The target is a Trm112 family protein from a Planctomycetales bacterium.

Target sequence: MDDQWLATLRCPVSGQNLRRMTGDEHRALNEQIVAGTVFTRVGTRVQQPIDDGLCTLDGNWLYPIVAAIPQLVAAEAIELTARQSASPPVPDNSMKEVRER

Starting nanobody, numbered sequentially along the chain: DVQLVESGGGSVQAGGSLRLSCAASGKTFTIRLMGWFRQAPGKEREGVAAGDRNSGKLYYADSVKGRFTVSLDNAENTVYLQMNSLKPEDTALYYCAAALFQLTPRSGPSRYNYWGQGTQVTVSS

Folding the sequences together gives this model.
């Protein structure tokens, strides 16, 4: 799959352009798939590590590549945005929003 | 895939101010969080402040609320830490950290995938 062919593909959920996931992203995603915490847009748990994938430029949606064919199916889109309550990124669980400051 | 470089550390008197900067390079479009940790001699590394690049939400440790401000410049792939009303107990090696997406609950340093080398902040009484 080359860059010119990839430029013709669009996310079936958001209409965004797609890019290949990086090696670091691939490793991080598969670790979380093994942990059983990765889900599709419709709530199906992803059960197997993936070999490759395309994600939206905003990084919210991912589509597996299977046998060199991108699986561009809206219902099967892997959601990369946590919907569950996530731990805060710093240790003391102070959740104040301070954007006005 | 991502490298972080801190700057802006130094020595100040108690009550003074410093501004830290951290620039990310490489595949920076993959980064969801950028933030700051610190480690004083003989202590565990602790979180200071962080920002979520997607939502814009900012987080602070209780010990720095009202005194420190974290800000993100997504166009420059840079996170800043404005430190005001500095106290001797703020003396530490300050690290920039960055994280990819996270779908499982994790907190503290283990949430972060990339680390800078650190910049020293020293606050004398």
């Amino acid at each position: 799959m080359d860059d010119q062919w990839l430029a013709t593909l669009r996310c079936p959920v958001s209409g965004q352009n797609l890019r290949r996931m990086t090696g670091d992203e691939h490793r991080a995603l598969n670790e979380q798939i093994v942990a059983g915490t990765v889900f599709t847009r419709v709530g199906t748990r992803v059960q197997q590590p993936i070999d490759d994938g395309l994600c939206t430029l905003d990084g919210n949606w991912l589509y597996p590549i299977v046998a060199a064919i991108p699986q561009l199916v809206a219902a099967e889109a892997i959601e990369l945005t946590a919907r569950q309550s996530a731990s805060p990124p710093v240790p003391d669980n102070s959740m104040k929003e301070v954007r006005e400051r | 895939d991502v490298q972080l470089v801190e700057s802006g550390g130094g020595s100040v008197q108690a009550g003074g101010s410093l501004r830290l900067s951290c620039a990310a390079s490489g595949k920076t479009f993959t980064i969801r969080l950028m933030g700051w940790f610190r480690q004083a001699p003989g202590k565990e590394r602790e979180g200071v402040a962080a920002g979520d690049r997607n939502s814009g939400k900012l987080y602070y440790a209780d010990s720095v609320k009202g005194r420190f401000t974290v800000s993100l410049d997504n166009a420059e792939n840079t996170v800043y830490l404005q430190m005001n009303s500095l106290k001797p107990e703020d003396t530490a090696l300050y690290y920039c950290a960055a994280a990819l997406f996270q779908l499982t609950p994790r907190s503290g340093p283990s949430r972060y995938n990339y680390w800078g080398q650190g910049t020293q902040v020293t606050v004398s009484s």

Every structure and binding effect described here is computed, not measured.

What happens when the binder's CDR3 takes two substitutions, tyrosine 112 to histidine and tyrosine 114 to arginine? Predicted binding is greatly reduced. Tyr112 originally lies against target Pro89, and Tyr114 touches and hydrogen-bonds to target Asp24. Arginine might seem a natural partner for aspartate, but this candidate has no reliable pose, and the loss cannot be assigned to either substitution.

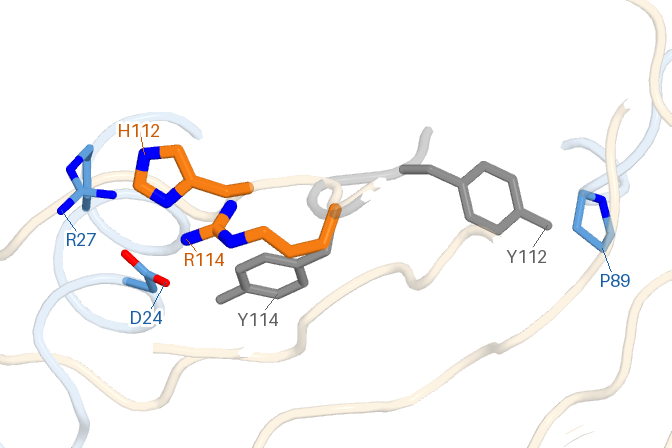
Tyrosine 112 to histidine and tyrosine 114 to arginine on the earlier pose, with old side chains gray, new ones orange, and target Asp24, Arg27 and Pro89 blue. Only one of the repeated predictions is pictured each time, with dashes for its possible hydrogen bonds; the discussion ignores those that don't recur across predictions.

How does leucine 100 to glutamine fare in CDR3? The modelled interaction gets much weaker. Leu100 rests on the target's helical Asp24 and Glu25, whereas the glutamine candidate finds no dependable placement. Even acidic residues offer nonpolar carbon surface, which leucine probably covers better than a polar amide does.

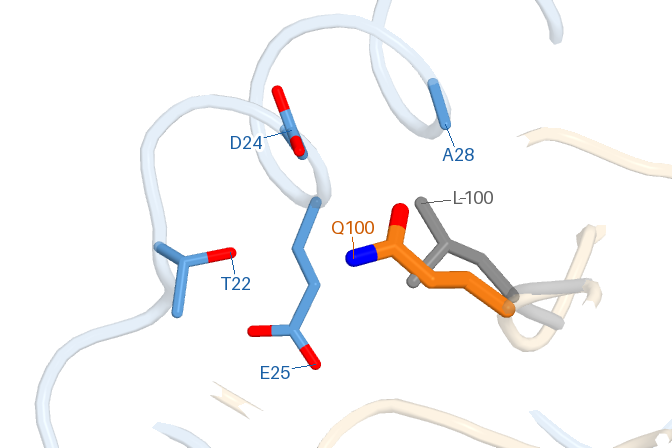
Leucine 100 to glutamine on the earlier pose, near target Asp24, Glu25 and Ala28.

What about phenylalanine 29 to asparagine in CDR1, with phenylalanine 101 to isoleucine in CDR3? The pair is predicted to weaken binding sharply. Phe29 contacts target Arg19 and Thr22, while Phe101 covers target Glu25, Ala28 and Leu29. Without these rings the binder has no convincing pose. Lost packing surface is a plausible cause, at either site or both.

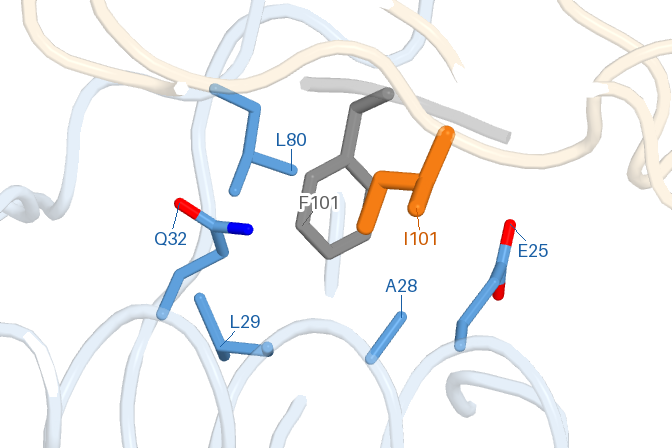
Phenylalanine 101 to isoleucine beside target Glu25, Ala28 and Leu29.

What does tyrosine 114 to leucine do alone? This candidate is predicted to bind worse. Leucine still touches target Asp24 but cannot hydrogen-bond to it, which suggests that the tyrosine hydroxyl matters. The pose also shifts: the binder's N-terminus gains hydrogen bonds to target Gly23 and Asp24, while its Phe29 leaves target Thr22 and its Tyr59 leaves target Pro89.

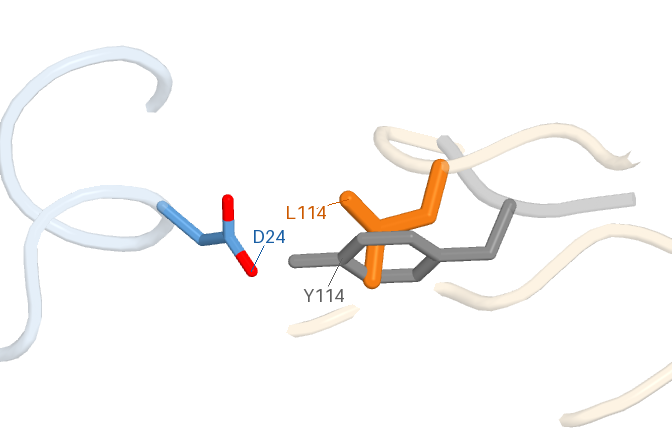
Tyrosine 114 to leucine beside target Asp24.

Suppose CDR3 receives glutamine 102 to arginine and arginine 106 to proline? The modelled interface deteriorates severely. Gln102 only grazes target Ala82, and Arg106 only grazes target Ser87, so the old contacts do little to explain why the candidate has no trustworthy pose. Proline restricts the backbone and lacks an amide hydrogen, so a disturbed loop is one possibility.

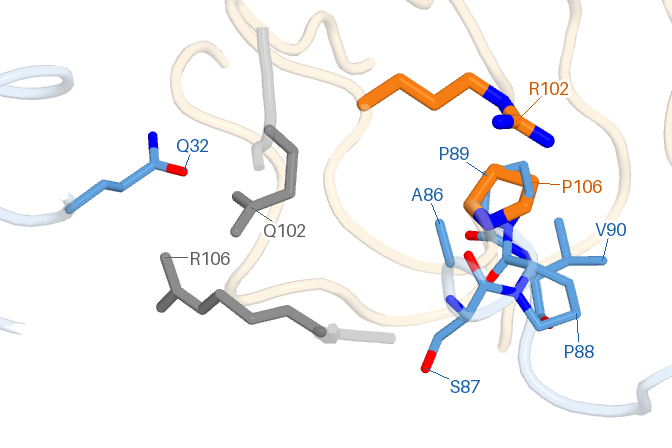
Glutamine 102 to arginine and arginine 106 to proline on the earlier pose, near target Gln32 and Ala86 through Val90.

What follows from asparagine 54 to lysine in CDR2, with serine 107 to proline in CDR3? Predicted binding is improved, and this becomes the running best. Asn54 only brushes target Asp58 and Asn60, but lysine settles against Asp58, whose charge it complements. Ser107 skims target Ser87 and Pro88; proline has no lasting contact and may instead stiffen the loop. In the shifted pose, binder Ala50 meets target Met95, binder Pro105 meets target Ala82, and binder Tyr59 leaves target Pro89. Either substitution could be responsible.

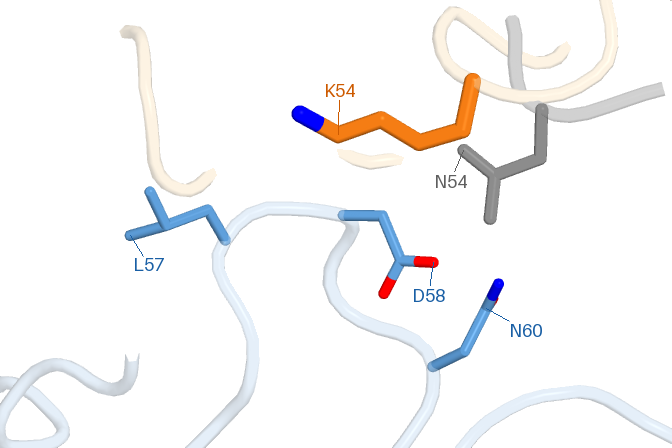
Asparagine 54 to lysine beside target Leu57, Asp58 and Asn60.

With those carried forward, how does tyrosine 59 to arginine fare in CDR2? It is predicted to bind far worse. In the running best, Tyr59 lies against target Met95, a favorable pairing of aromatic ring and sulfur-containing side chain. With arginine, the binder's placement becomes uncertain, perhaps because a charged group suits this nonpolar neighbor poorly.

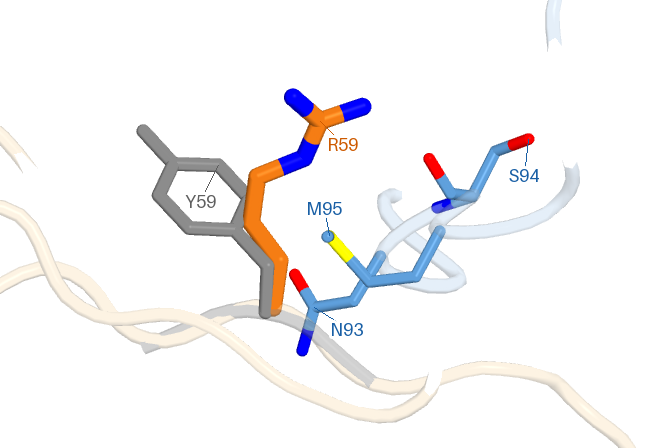
Tyrosine 59 to arginine on the earlier pose, near target Asn93, Ser94 and Met95.

What is the effect of leucine 103 to phenylalanine in CDR3? The modelled interaction gets stronger, giving a new running best. Leu103 touches target Gln32 and Leu80; phenylalanine keeps these and also reaches Leu29, Thr37 and Val38. The broader ring appears to fill a largely hydrophobic patch between the target's helix and neighboring loops. Binder Arg111 also gains target Gln32, although binder Phe29 loses target Thr22 and binder Pro105 loses target Ala82.

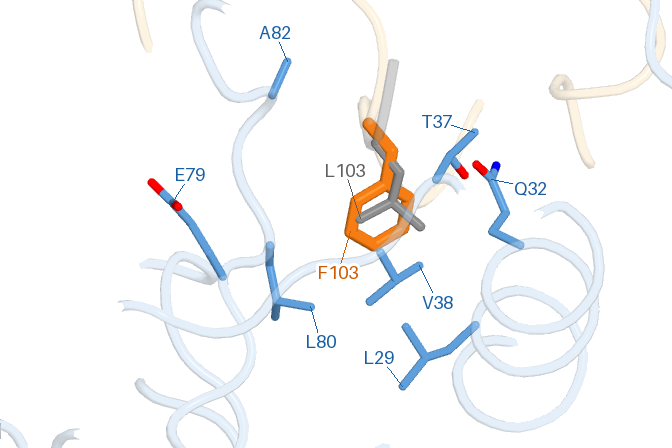
Leucine 103 to phenylalanine among target Leu29, Gln32, Thr37, Val38 and Leu80.

With Phe103 retained, what comes of threonine 30 to glycine in CDR1? Predicted binding is drastically reduced. Thr30 sits against target Glu25, and the glycine candidate yields no credible pose. Glycine both removes the side chain and frees the backbone, so lost packing or a looser loop could account for this.

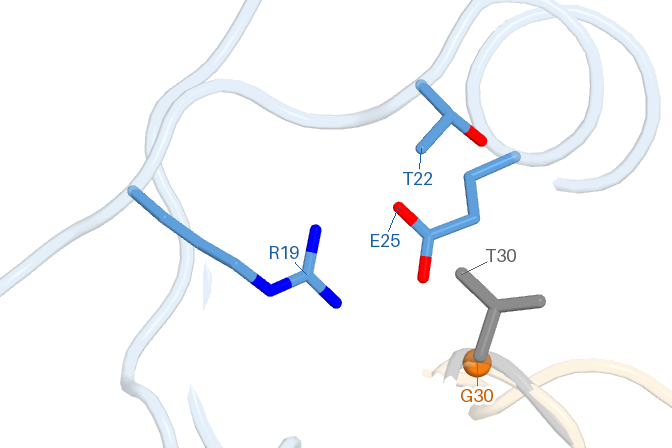
Threonine 30 to glycine on the earlier pose, near target Arg19, Thr22 and Glu25.

How does the binder respond to phenylalanine 29 to tryptophan? The modelled interface deteriorates greatly. Phe29 leans on Arg19 in a target strand, but tryptophan scarcely reaches that residue. Aromatic rings often pair well with arginine, so the bulkier indole may simply fit badly here. Contacts gained elsewhere, by binder Lys57, Tyr59 and Asp62 with target Glu97, Met95 and Lys96 respectively, do not compensate.

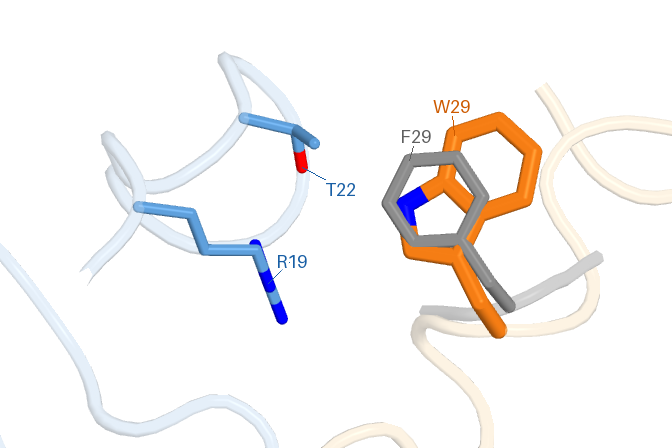
Phenylalanine 29 to tryptophan beside target Arg19 and Thr22.

And phenylalanine 29 to tyrosine, combined with lysine 54 to arginine? Together they are predicted to strengthen binding, and both enter the running best. Tyr29 preserves the ring's contact with target Arg19. Lys54 by now only skims target Leu57 and Asp58, whereas arginine hydrogen-bonds to the Asp58 backbone, plausibly helped by its longer reach. That bond is the visible gain, but the shares of the two substitutions are unknown.

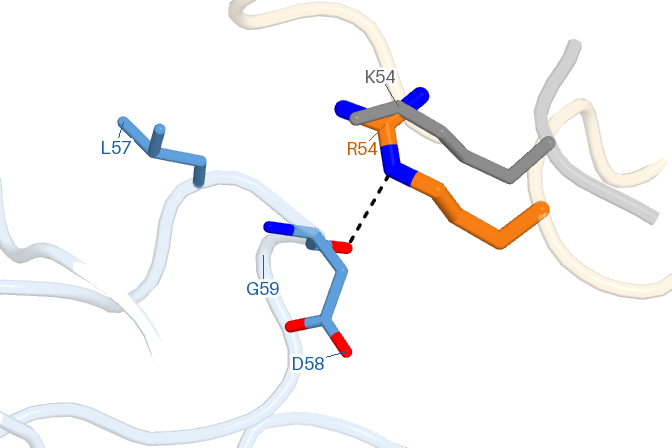
Lysine 54 to arginine beside target Leu57, Asp58 and Gly59.

What results from leucine 100 to phenylalanine with proline 107 to serine, both in CDR3? The modelled interaction gets far weaker. Phe100 adds target Ala28 to leucine's contacts with Asp24 and Glu25. Pro107 only brushes target Met95, and serine has no stable partner. The pose shifts, taking binder Phe103 and Thr104 off target Thr37 and binder Arg111 off target Gln32. Either substitution might be displacing the loop.

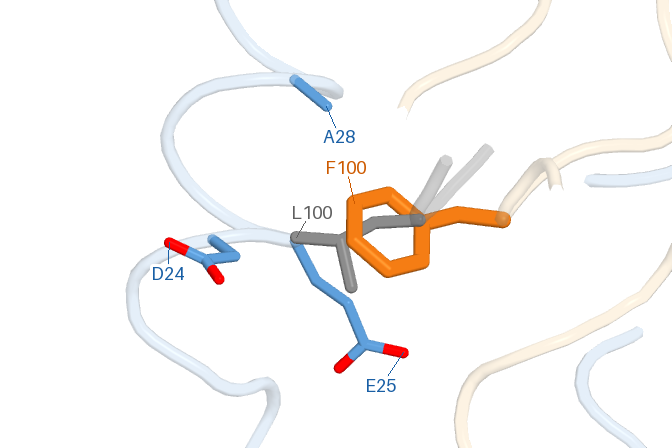
Leucine 100 to phenylalanine beside target Asp24, Glu25 and Ala28.

What if CDR1 takes tyrosine 29 to phenylalanine and threonine 30 to serine? The candidate is predicted to bind much worse. Locally little seems lost: Phe29 keeps target Arg19 and adds Thr22, and Ser30 still touches target Glu25. Farther away, binder Phe103 and Thr104 lose target Thr37. The missing hydroxyl or methyl may alter how the binder sits, but the contacts do not settle the cause.

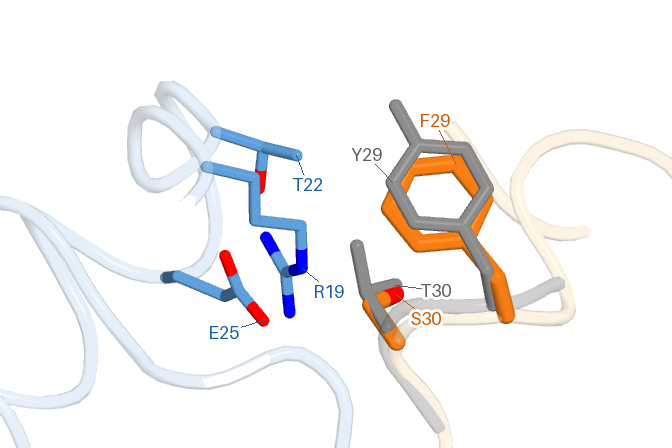
Tyrosine 29 to phenylalanine and threonine 30 to serine beside target Arg19, Thr22 and Glu25.

How does leucine 100 to phenylalanine fare by itself? It is predicted to weaken binding greatly, even with Pro107 in place. The ring again adds target Ala28 to Asp24 and Glu25, and hydrogen bonds appear from binder Arg32 to target Asn60 and between the backbones of binder Gln102 and target Leu80. These gains leave the result unexplained. Since glutamine also fares badly, the site seems to prefer leucine's particular shape and nonpolar character.

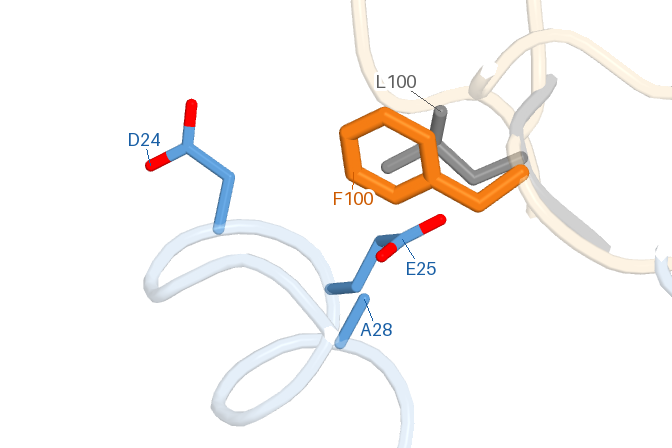
Leucine 100 to phenylalanine as the sole substitution, beside target Asp24, Glu25 and Ala28.

What happens with tyrosine 29 to leucine in CDR1 and alanine 50 to tyrosine in CDR2? Predicted binding is heavily reduced. Tyr29 contacts target Arg19 and Ala50 contacts target Met95, but the pose moves and neither replacement keeps a steady partner. Leucine may lack the flat face that suits arginine, or tyrosine may crowd a space that fits alanine.

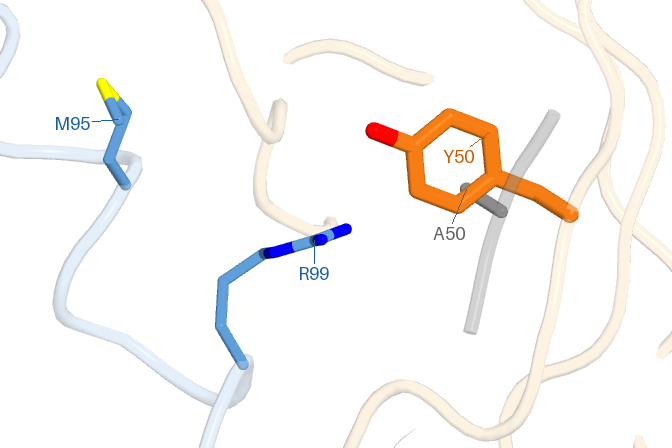
Alanine 50 to tyrosine near target Met95 and Arg99.

What is the outcome of arginine 54 to lysine with proline 107 to serine? The modelled interface deteriorates substantially. Lysine touches target Asp58 but lacks arginine's hydrogen bond to its backbone. Position 107 trades a glancing contact with target Met95 for equally faint ones with Pro91 and Asp92. As the pose shifts, binder Pro105 gains target Thr37 and binder Arg111 moves from target Gln32 to Pro89, while binder Phe103 and Thr104 lose Thr37. Similar losses accompany the earlier return to Ser107, hinting that proline positions CDR3, though no candidate isolates it.

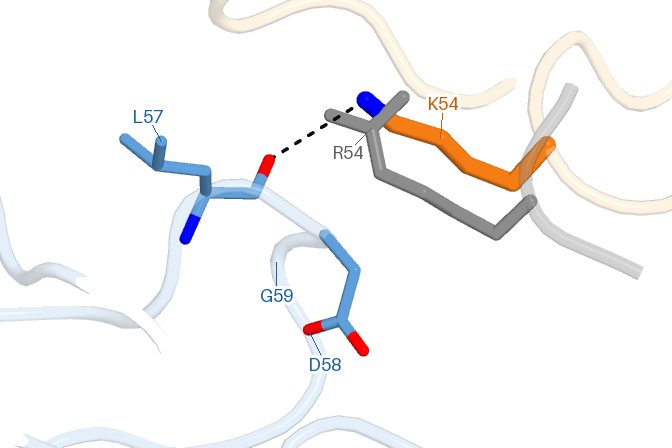
Arginine 54 to lysine beside target Leu57, Asp58 and Gly59.

The best design overall carries phenylalanine 29 to tyrosine, asparagine 54 to arginine, leucine 103 to phenylalanine and serine 107 to proline. It has a confidently modelled interface and is predicted to bind far better than the starting nanobody.

Its sequence: DVQLVESGGGSVQAGGSLRLSCAASGKTYTIRLMGWFRQAPGKEREGVAAGDRRSGKLYYADSVKGRFTVSLDNAENTVYLQMNSLKPEDTALYYCAAALFQFTPRPGPSRYNYWGQGTQVTVSS

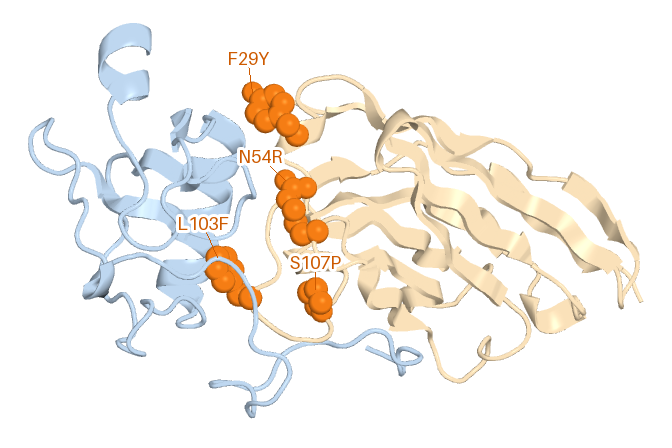
The final complex, with the target pale blue, the binder pale orange and the side chains that differ from the start as orange spheres.

Against this target, the predictions favor a CDR3 that lays nonpolar side chains along the helical surface from Asp24 to Gln32 and the adjoining loops. The clearest gain is binder Phe103, spanning target Leu29, Gln32, Thr37, Val38 and Leu80. Beside it, binder Phe101 covers target Glu25, Ala28, Leu29 and Leu80, binder Leu100 fits against target Asp24 and Glu25, and binder Tyr114 hydrogen-bonds to Asp24. The backbones of binder Gln102 and Arg106 pair with those of target Ala82 and Ser94.

Around this core, the predictions favor threonine at binder position 30 against target Glu25, and tyrosine retained at 59. With less certainty, because the evidence comes from paired substitutions, they favor tyrosine at 29 against target Arg19, arginine at 54 reaching the target's Asp58 backbone, small alanine at 50 against target Met95, and proline at 107.

They disfavor glutamine or phenylalanine at binder position 100, tryptophan at 29, glycine at 30, arginine at 59 and leucine at 114. Extra bulk improves predicted binding at 103 but reduces it at 29 and 100, so each side chain needs to match the space available.